User: The target is a carboxymuconolactone decarboxylase family protein: MSQVELLTAEQAPLLAQPFYARGDPGPIVRALAHVPELMEPALSFIAAAFGPSQLDSRLKEIVVLRVSAANRCHYCIETHTGVAQRMCFSAEEIAALRREAPPPSAWGDVEHALLAFSDALSDHPDKATASLRPLFGEAEIVELVTVGSATIMLNRFATSLGLPA

The starting nanobody is: QVQLVQSGGGLVQAGGSLRLSCAASVRLRRILIAGWYRQAPGKQRELVADINDGGRKIYADSGKGRFTISRDNAKNTVYLQMNRLKPEDTAVYYCHALFYYYYLDEAWGQGTQVTVSS

In silico complex, binder last:
């Protein structure tokens, strides 16, 4: 059960209303509606981090789902399993990202580096980028760290508020 | 609001070709994945092909080797070239896009009938 009321469109303040325009915007938006001045900055940052960029969106999704699994964020795991399915990750790949199965044999150095990075980021951030340096440029490393850190922020937000999947 | 407008399709004999088009109301590089699904009567909607923001392409086994997905950023359009069509390719074809505005969202085209006669 969520720790705060997840505001419906009828309950949400006027400043929150654009975020409800397409129907139910989901638990994160409905929780943020309690503090409408945070909505635009937070949701804009999330969209920039997870949206189209110089990094391939599949690589970013590997990090998002794997970090979420490492932190045991049920909401984030279920949400990003759906995203990964729509990005056409196979069931085998998704099971690996969820930490439920070993990595597929078809994965190479890039995927393994992202798994190592994702597994290390929460508890050993000072060592997490070691696996990335041979394979990625500095801008890509900064972006991967940003994506992973945004994921951790959302894992903690969703878990601490008990957001339903 | 992202809108996807489809064109192309129609009736073709087995062995023939068709090209489906999907014009987006936003620039394609703002969309994470665009692609094509199809639905035959009484069946579930299934993936045909996707192309991501970096140009990586994925094809379902049913069309692999016969279908080619592409994008033209100048025209904000995604294409599906379908060659060597078979009667089992008969379905309504839907353009699909996955994108972020405030959160992850999706849009679907209106559907285009493809009919392949023997």
């Amino acid at each position: 059960m969520s720790q705060v009321e997840l505001l419906t469109a009828e309950q949400a303040p006027l400043l929150a209303q654009p975020f409800y325009a397409r129907g139910d915007p989901g638990p994160i938006v409905r929780a943020l509606a309690h503090v409408p001045e945070l909505m635009e900055p937070a949701l804009s940052f999330i969209a920039a981090a997870f949206g189209p960029s110089q990094l391939d969106s599949r690589l970013k999704e590997i990090v998002v789902l794997r970090v979420s699994a490492a932190n045991r964020c049920h909401y984030c795991i279920e949400t990003h399993t759906g995203v990964a399915q729509r990005m056409c990750f196979s069931a085998e790949e998704i099971a690996a990202l969820r930490r439920e199965a070993p990595p597929p044999s078809a994965w190479g150095d890039v995927e393994h580096a992202l798994l190592a990075f994702s597994d290390a980021l929460s508890d050993h951030p000072d060592k997490a980028t070691a696996s990335l340096r041979p394979l990625f440029g500095e801008a890509e490393i900064v972006e991967l760290v940003t994506v992973g850190s945004a994921t951790i922020m959302l894992n903690r937000f969703a878990t601490s508020l008990g957001l339903p999947a | 609001q992202v809108q996807l407008v489809q064109s192309g399709g129609g009736l073709v004999q087995a062995g023939g070709s068709l090209r489906l088009s999907c014009a987006a109301s936003v620039r394609l590089r703002r969309i994470l994945i665009a692609g094509w699904y199809r639905q035959a009567p009484g069946k579930q909607r299934e993936l045909v092909a996707d192309i991501n923001d970096g140009g990586r392409k994925i094809y379902a086994d049913s069309g692999k080797g016969r279908f080619t997905i592409s994008r033209d950023n100048a025209k904000n359009t995604v294409y599906l070239q379908m060659n060597r069509l078979k009667p089992e390719d008969t379905a309504v074809y839907y353009c699909h896009a996955l994108f972020y505005y405030y959160y992850l969202d999706e849009a679907w085209g209106q559907g285009t009938q493809v009919t392949v006669s023997s």

Advisor: Every structure and binding effect described here comes from computation, not experiment.

User: Does L32R+Y103W make the binder less sticky toward the target?

Advisor: Yes, it is predicted to be less sticky. In the parent, binder L32 rests against target G51 and P52, and binder Y103 against target P25. The variant cannot be placed reliably, so its contacts are unknown and neither substitution can be singled out.

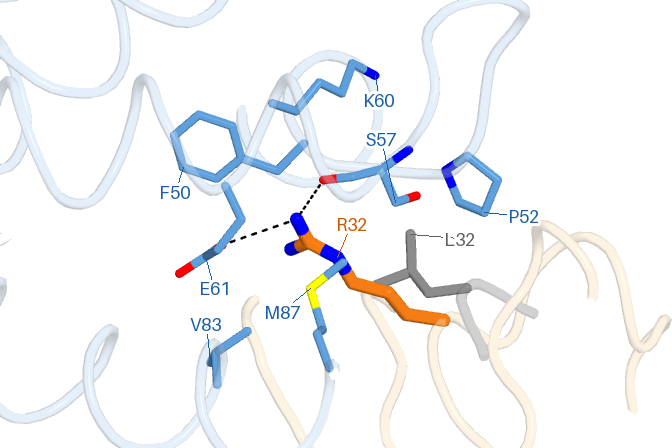
L32R, with the old side chain gray, the new one orange, and target residues including P52, S57 and M87 blue. These views use one predicted model apiece and draw its polar contacts as dashes; a bond that most other predictions lack is treated as absent in the text.

User: Pick the word for the D50I variant's binding: stronger or weaker?

Advisor: Much stronger, as modelled, so it becomes the parent. Binder D50 only grazes target R86 and C88, whereas isoleucine settles against C88. Burying an unpaired carboxylate is costly, so a hydrophobic side chain probably suits this spot better.

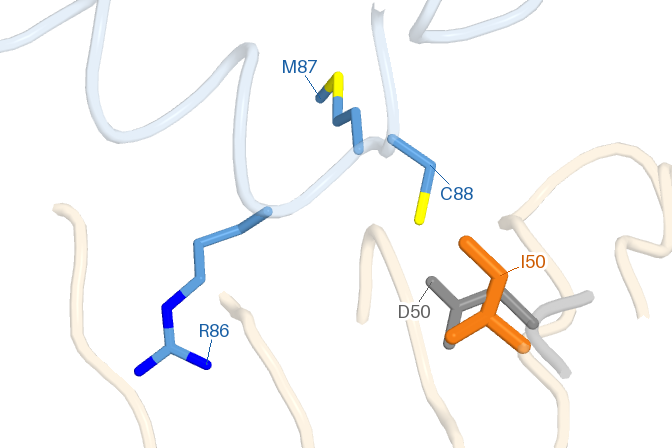
D50I beside target R86, M87 and C88.

User: Is D53A+Y102T an upgrade?

Advisor: No, a large predicted downgrade. Binder D53 hydrogen-bonds to target S57, and binder Y102 lies against target F19. Alanine cannot make that bond and threonine has no ring, which may matter, but the variant yields no trustworthy structure to check.

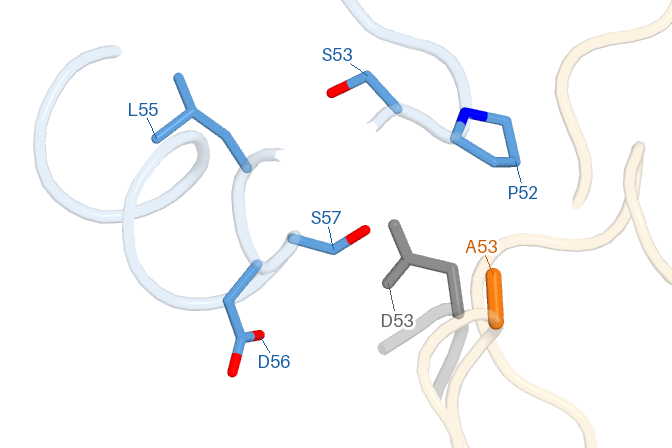
D53A beside target P52, D56 and S57.

User: Is I31L+Y100F a weaker or stronger partner for the target?

Advisor: Apparently neither, by prediction, so the parent stays. Binder position 31 only brushes target P52 either way. Binder F100 keeps target A47 and F50 and trades G51 for I46, suggesting that the tyrosine hydroxyl is dispensable.

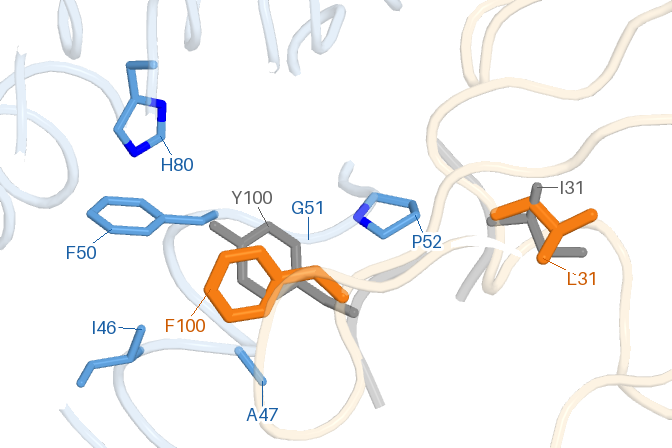
Y100F and I31L with target I46, A47, F50 and P52.

User: With I31F+N52S, does the binder become less sticky?

Advisor: No, it is computed to be stickier, and both substitutions carry forward. Binder F31 still hardly reaches target P52, while S52 keeps the hydrogen bond to target D56. Nearby, the binder's G54 backbone gains a bond to D56, and its L32 and R56 meet target S57 and R58, respectively. The smaller serine may let CDR2 sit closer, though its effect is not isolated.

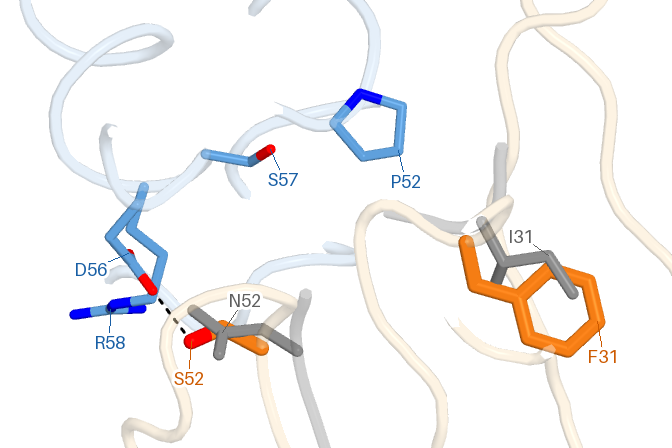
N52S and I31F with target P52, D56, S57 and R58.

User: Which word fits Y100V's binding: stronger or weaker?

Advisor: Weaker, in the prediction. Binder Y100 spans target I46, A47 and F50, while valine contacts A47 and G51. Since phenylalanine is tolerated, this hydrophobic patch seems to need the reach of a ring.

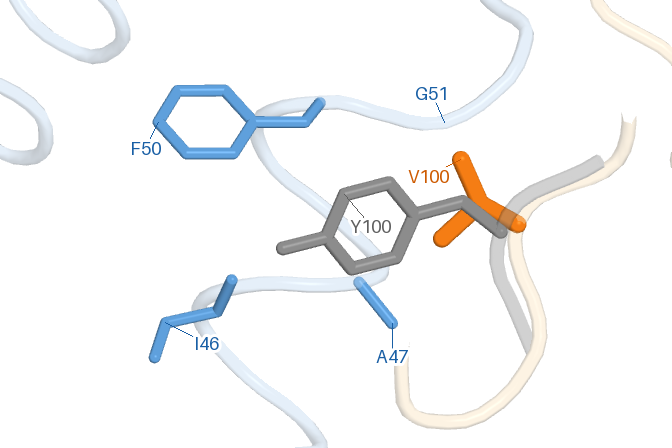
Y100V beside target I46, A47, F50 and G51.

User: Is L98A an upgrade?

Advisor: No, a steep computed downgrade. Binder L98 nestles against target R86 and M87, whereas alanine makes no lasting contact. Shortening the side chain probably leaves a gap against that helix.

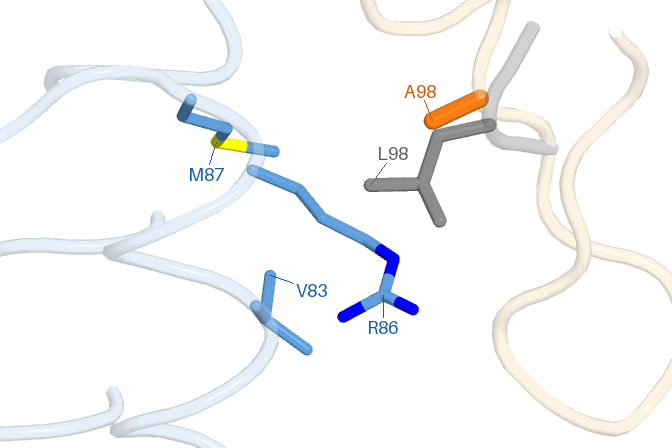
L98A beside target V83, R86 and M87.

User: Is L32I+R56S a weaker or stronger partner?

Advisor: Stronger, it appears from the model, and this is the new parent. Binder I32 keeps leucine's contacts with target G51, P52, S57 and M87. Binder R56 lies against the similarly positive target R58; serine instead hydrogen-bonds to target D56, while the binder's G54 backbone loses its bond there. Relief of repulsion is plausible, but either substitution could contribute.

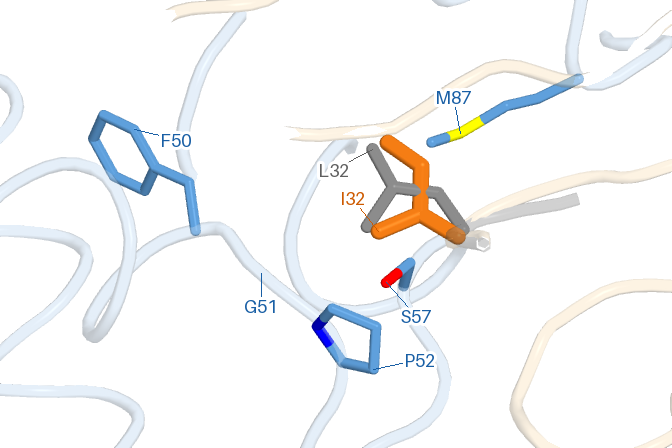
L32I beside target G51, P52, S57 and M87.

User: Does L98K+F99M make the binder less sticky?

Advisor: Yes, far less sticky by prediction. In the parent, binder L98 leans on target R86, and binder F99 skims target R22. No dependable arrangement emerges for the variant. Lysine would put positive charge near R86, a possible cause that cannot be separated from F99M.

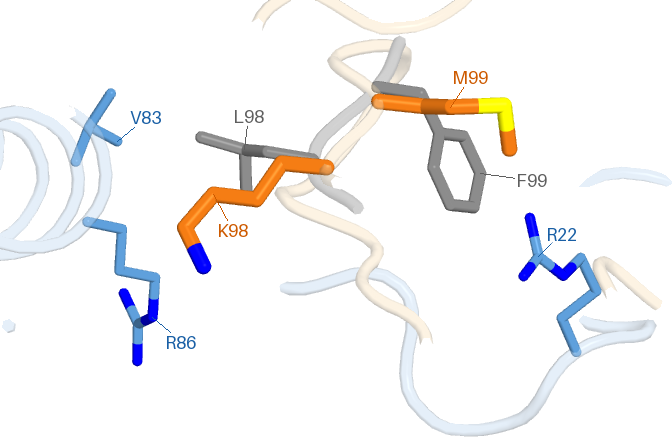
L98K and F99M with target R22, V83 and R86.

User: Pick the word for I50L+D105N: stronger or weaker?

Advisor: Weaker, as computed. Binder L50 retains isoleucine's contact with target M87 and adds C88, but neutral N105 loses the salt bridge that D105 makes with target R22. Binder H96 also leaves target R86. The missing charge pair is the likelier cause, though unproven.

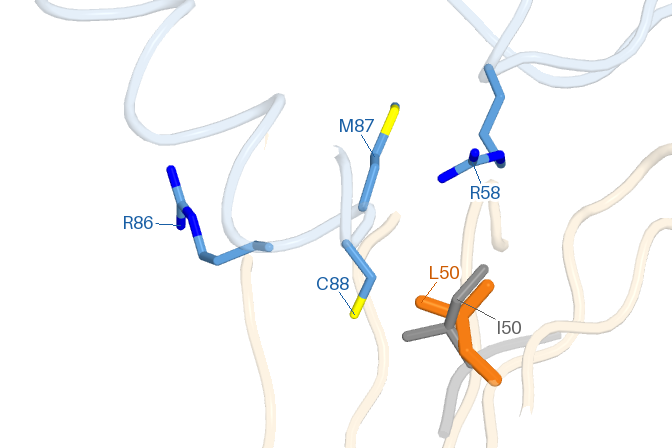
I50L beside target R86, M87 and C88.

User: Is S52W+H96Q an upgrade?

Advisor: No, a modelled downgrade. Tryptophan exchanges serine's hydrogen bond to target D56 for broad contact with target D56, S57, R58 and M87, and Q96 loses histidine's hold on target R86. New backbone bonds to D56 form, but binder L47, I50 and I58 each lose contact with a target neighbour. The bulky ring may displace them, although H96Q could share the blame.

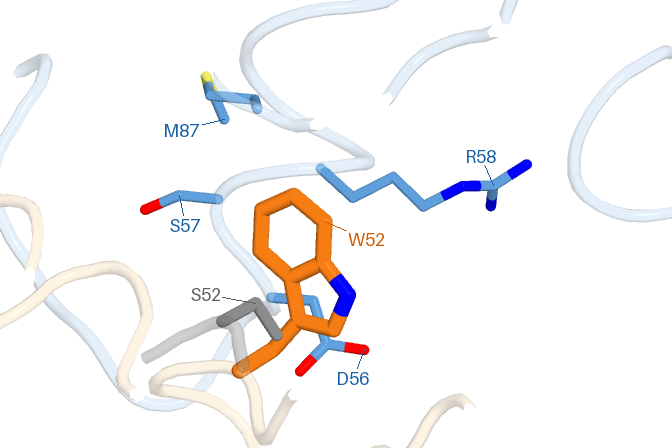
S52W beside target D56, S57, R58 and M87.

User: Is S56R+I58R a weaker or stronger partner?

Advisor: Much weaker, the prediction suggests. Binder R56 gives up serine's bond to target D56 and again crowds the positive target R58. The binder's own R58 keeps isoleucine's contact with target C88 and bonds to its backbone, while CDR3 contacts shift. Renewed repulsion at binder position 56 fits the L32I+R56S result, but neither arginine is tested alone.

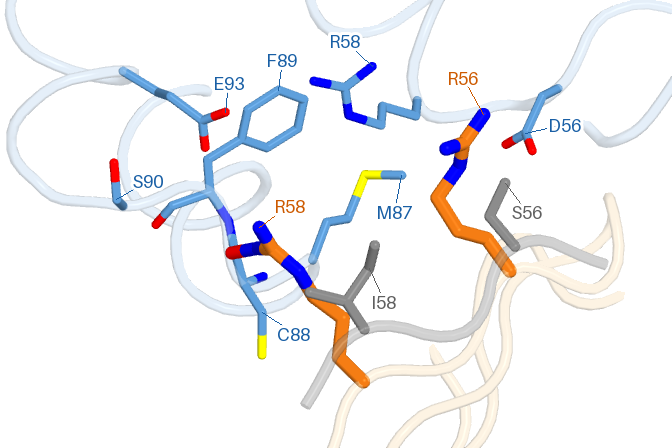
I58R and S56R with target D56, R58 and C88.

User: With D53V, does the binder become less sticky?

Advisor: Yes, it is expected to be far less sticky. Binder D53 hydrogen-bonds to both the side chain and backbone of target S57; valine merely touches target P52. Binder S52 also loses its bond to target D56, and binder I32 slips off P52 and S57. The aspartate apparently anchors this region despite the nearby negative charge of D56.

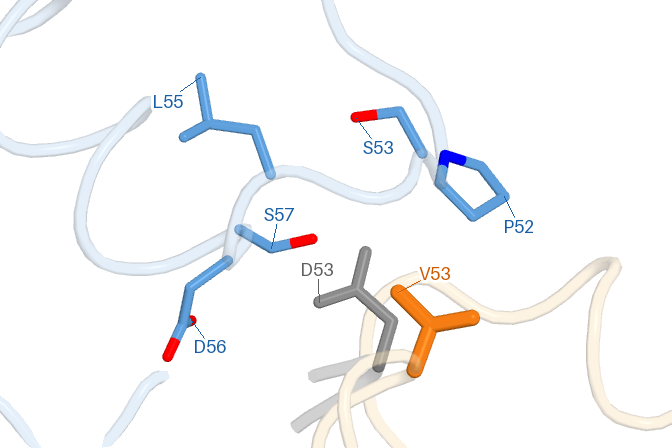
D53V beside target P52, D56 and S57.

User: Which describes E106F's binding: stronger or weaker?

Advisor: Weaker, in the model. Binder E106 forms a salt bridge with target R86. Phenylalanine still lies against that arginine, but binder H96 loses R86 and binder Y101 loses target R22. A ring seems a poor replacement for the opposite charge.

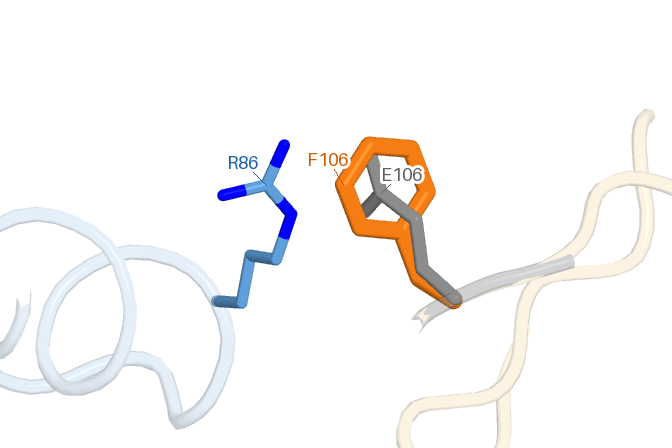
E106F beside target R86.

User: Is I58K an upgrade?

Advisor: Yes, a predicted upgrade, and it is kept. Like isoleucine, lysine contacts target R58 and C88, but it brings like charges together. Binder Y103 gains a hydrogen bond to the target F19 backbone, while binder S56 and H96 lose their contacts with target D56 and R86. These changes do not clearly explain the gain.

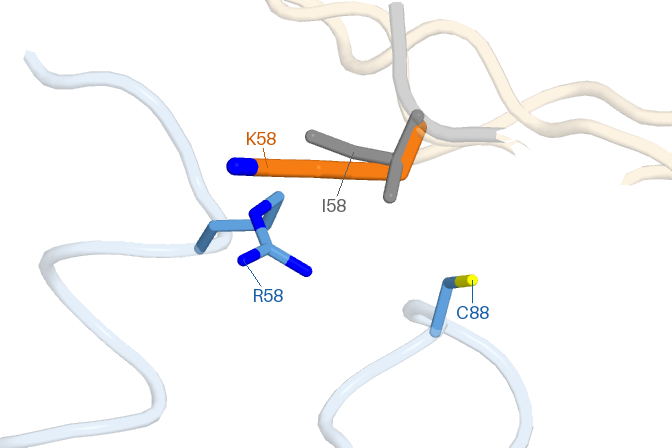
I58K beside target R58 and C88.

User: Which design comes out best overall?

Advisor: The one carrying I31F+L32I+D50I+N52S+R56S+I58K, which has a confidently modelled interface and is predicted to bind far better than the starting nanobody.

Its sequence is: QVQLVQSGGGLVQAGGSLRLSCAASVRLRRFIIAGWYRQAPGKQRELVAIISDGGSKKYADSGKGRFTISRDNAKNTVYLQMNRLKPEDTAVYYCHALFYYYYLDEAWGQGTQVTVSS

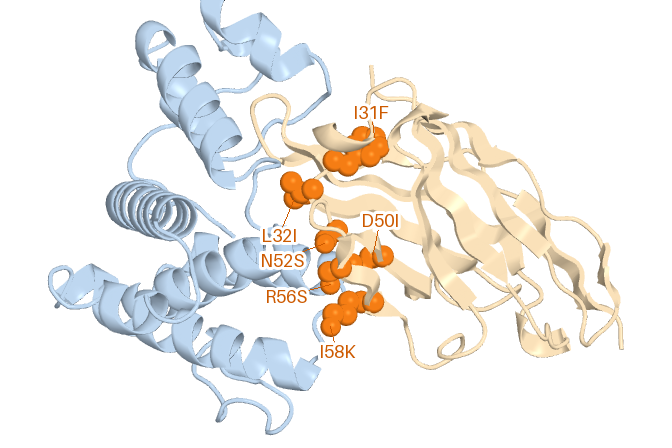
The whole final complex, with the target pale blue, the binder pale orange, and side chains that differ from the start as orange spheres.

User: What does this target want from a binder?

Advisor: The predictions favor hydrophobic contacts supported by specific polar ones. Single substitutions give the clearest evidence: binder I50 and L98 against the target's R86 to C88 stretch, an aromatic ring at binder position 100 over target A47 and F50, binder D53 bonded to target S57, and binder E106 paired with target R86.

Combined substitutions more tentatively favor small polar side chains at binder positions 52 and 56, near target D56, and an acid at 105, facing target R22. Lysine is favored at binder position 58, for unclear reasons.

The predictions argue against shrinking binder L98 or Y100, removing the acids at 53 or 106, or keeping one at 50. With less certainty, they also disfavor bulk at 52 and positive charge at 32, 56 or 98.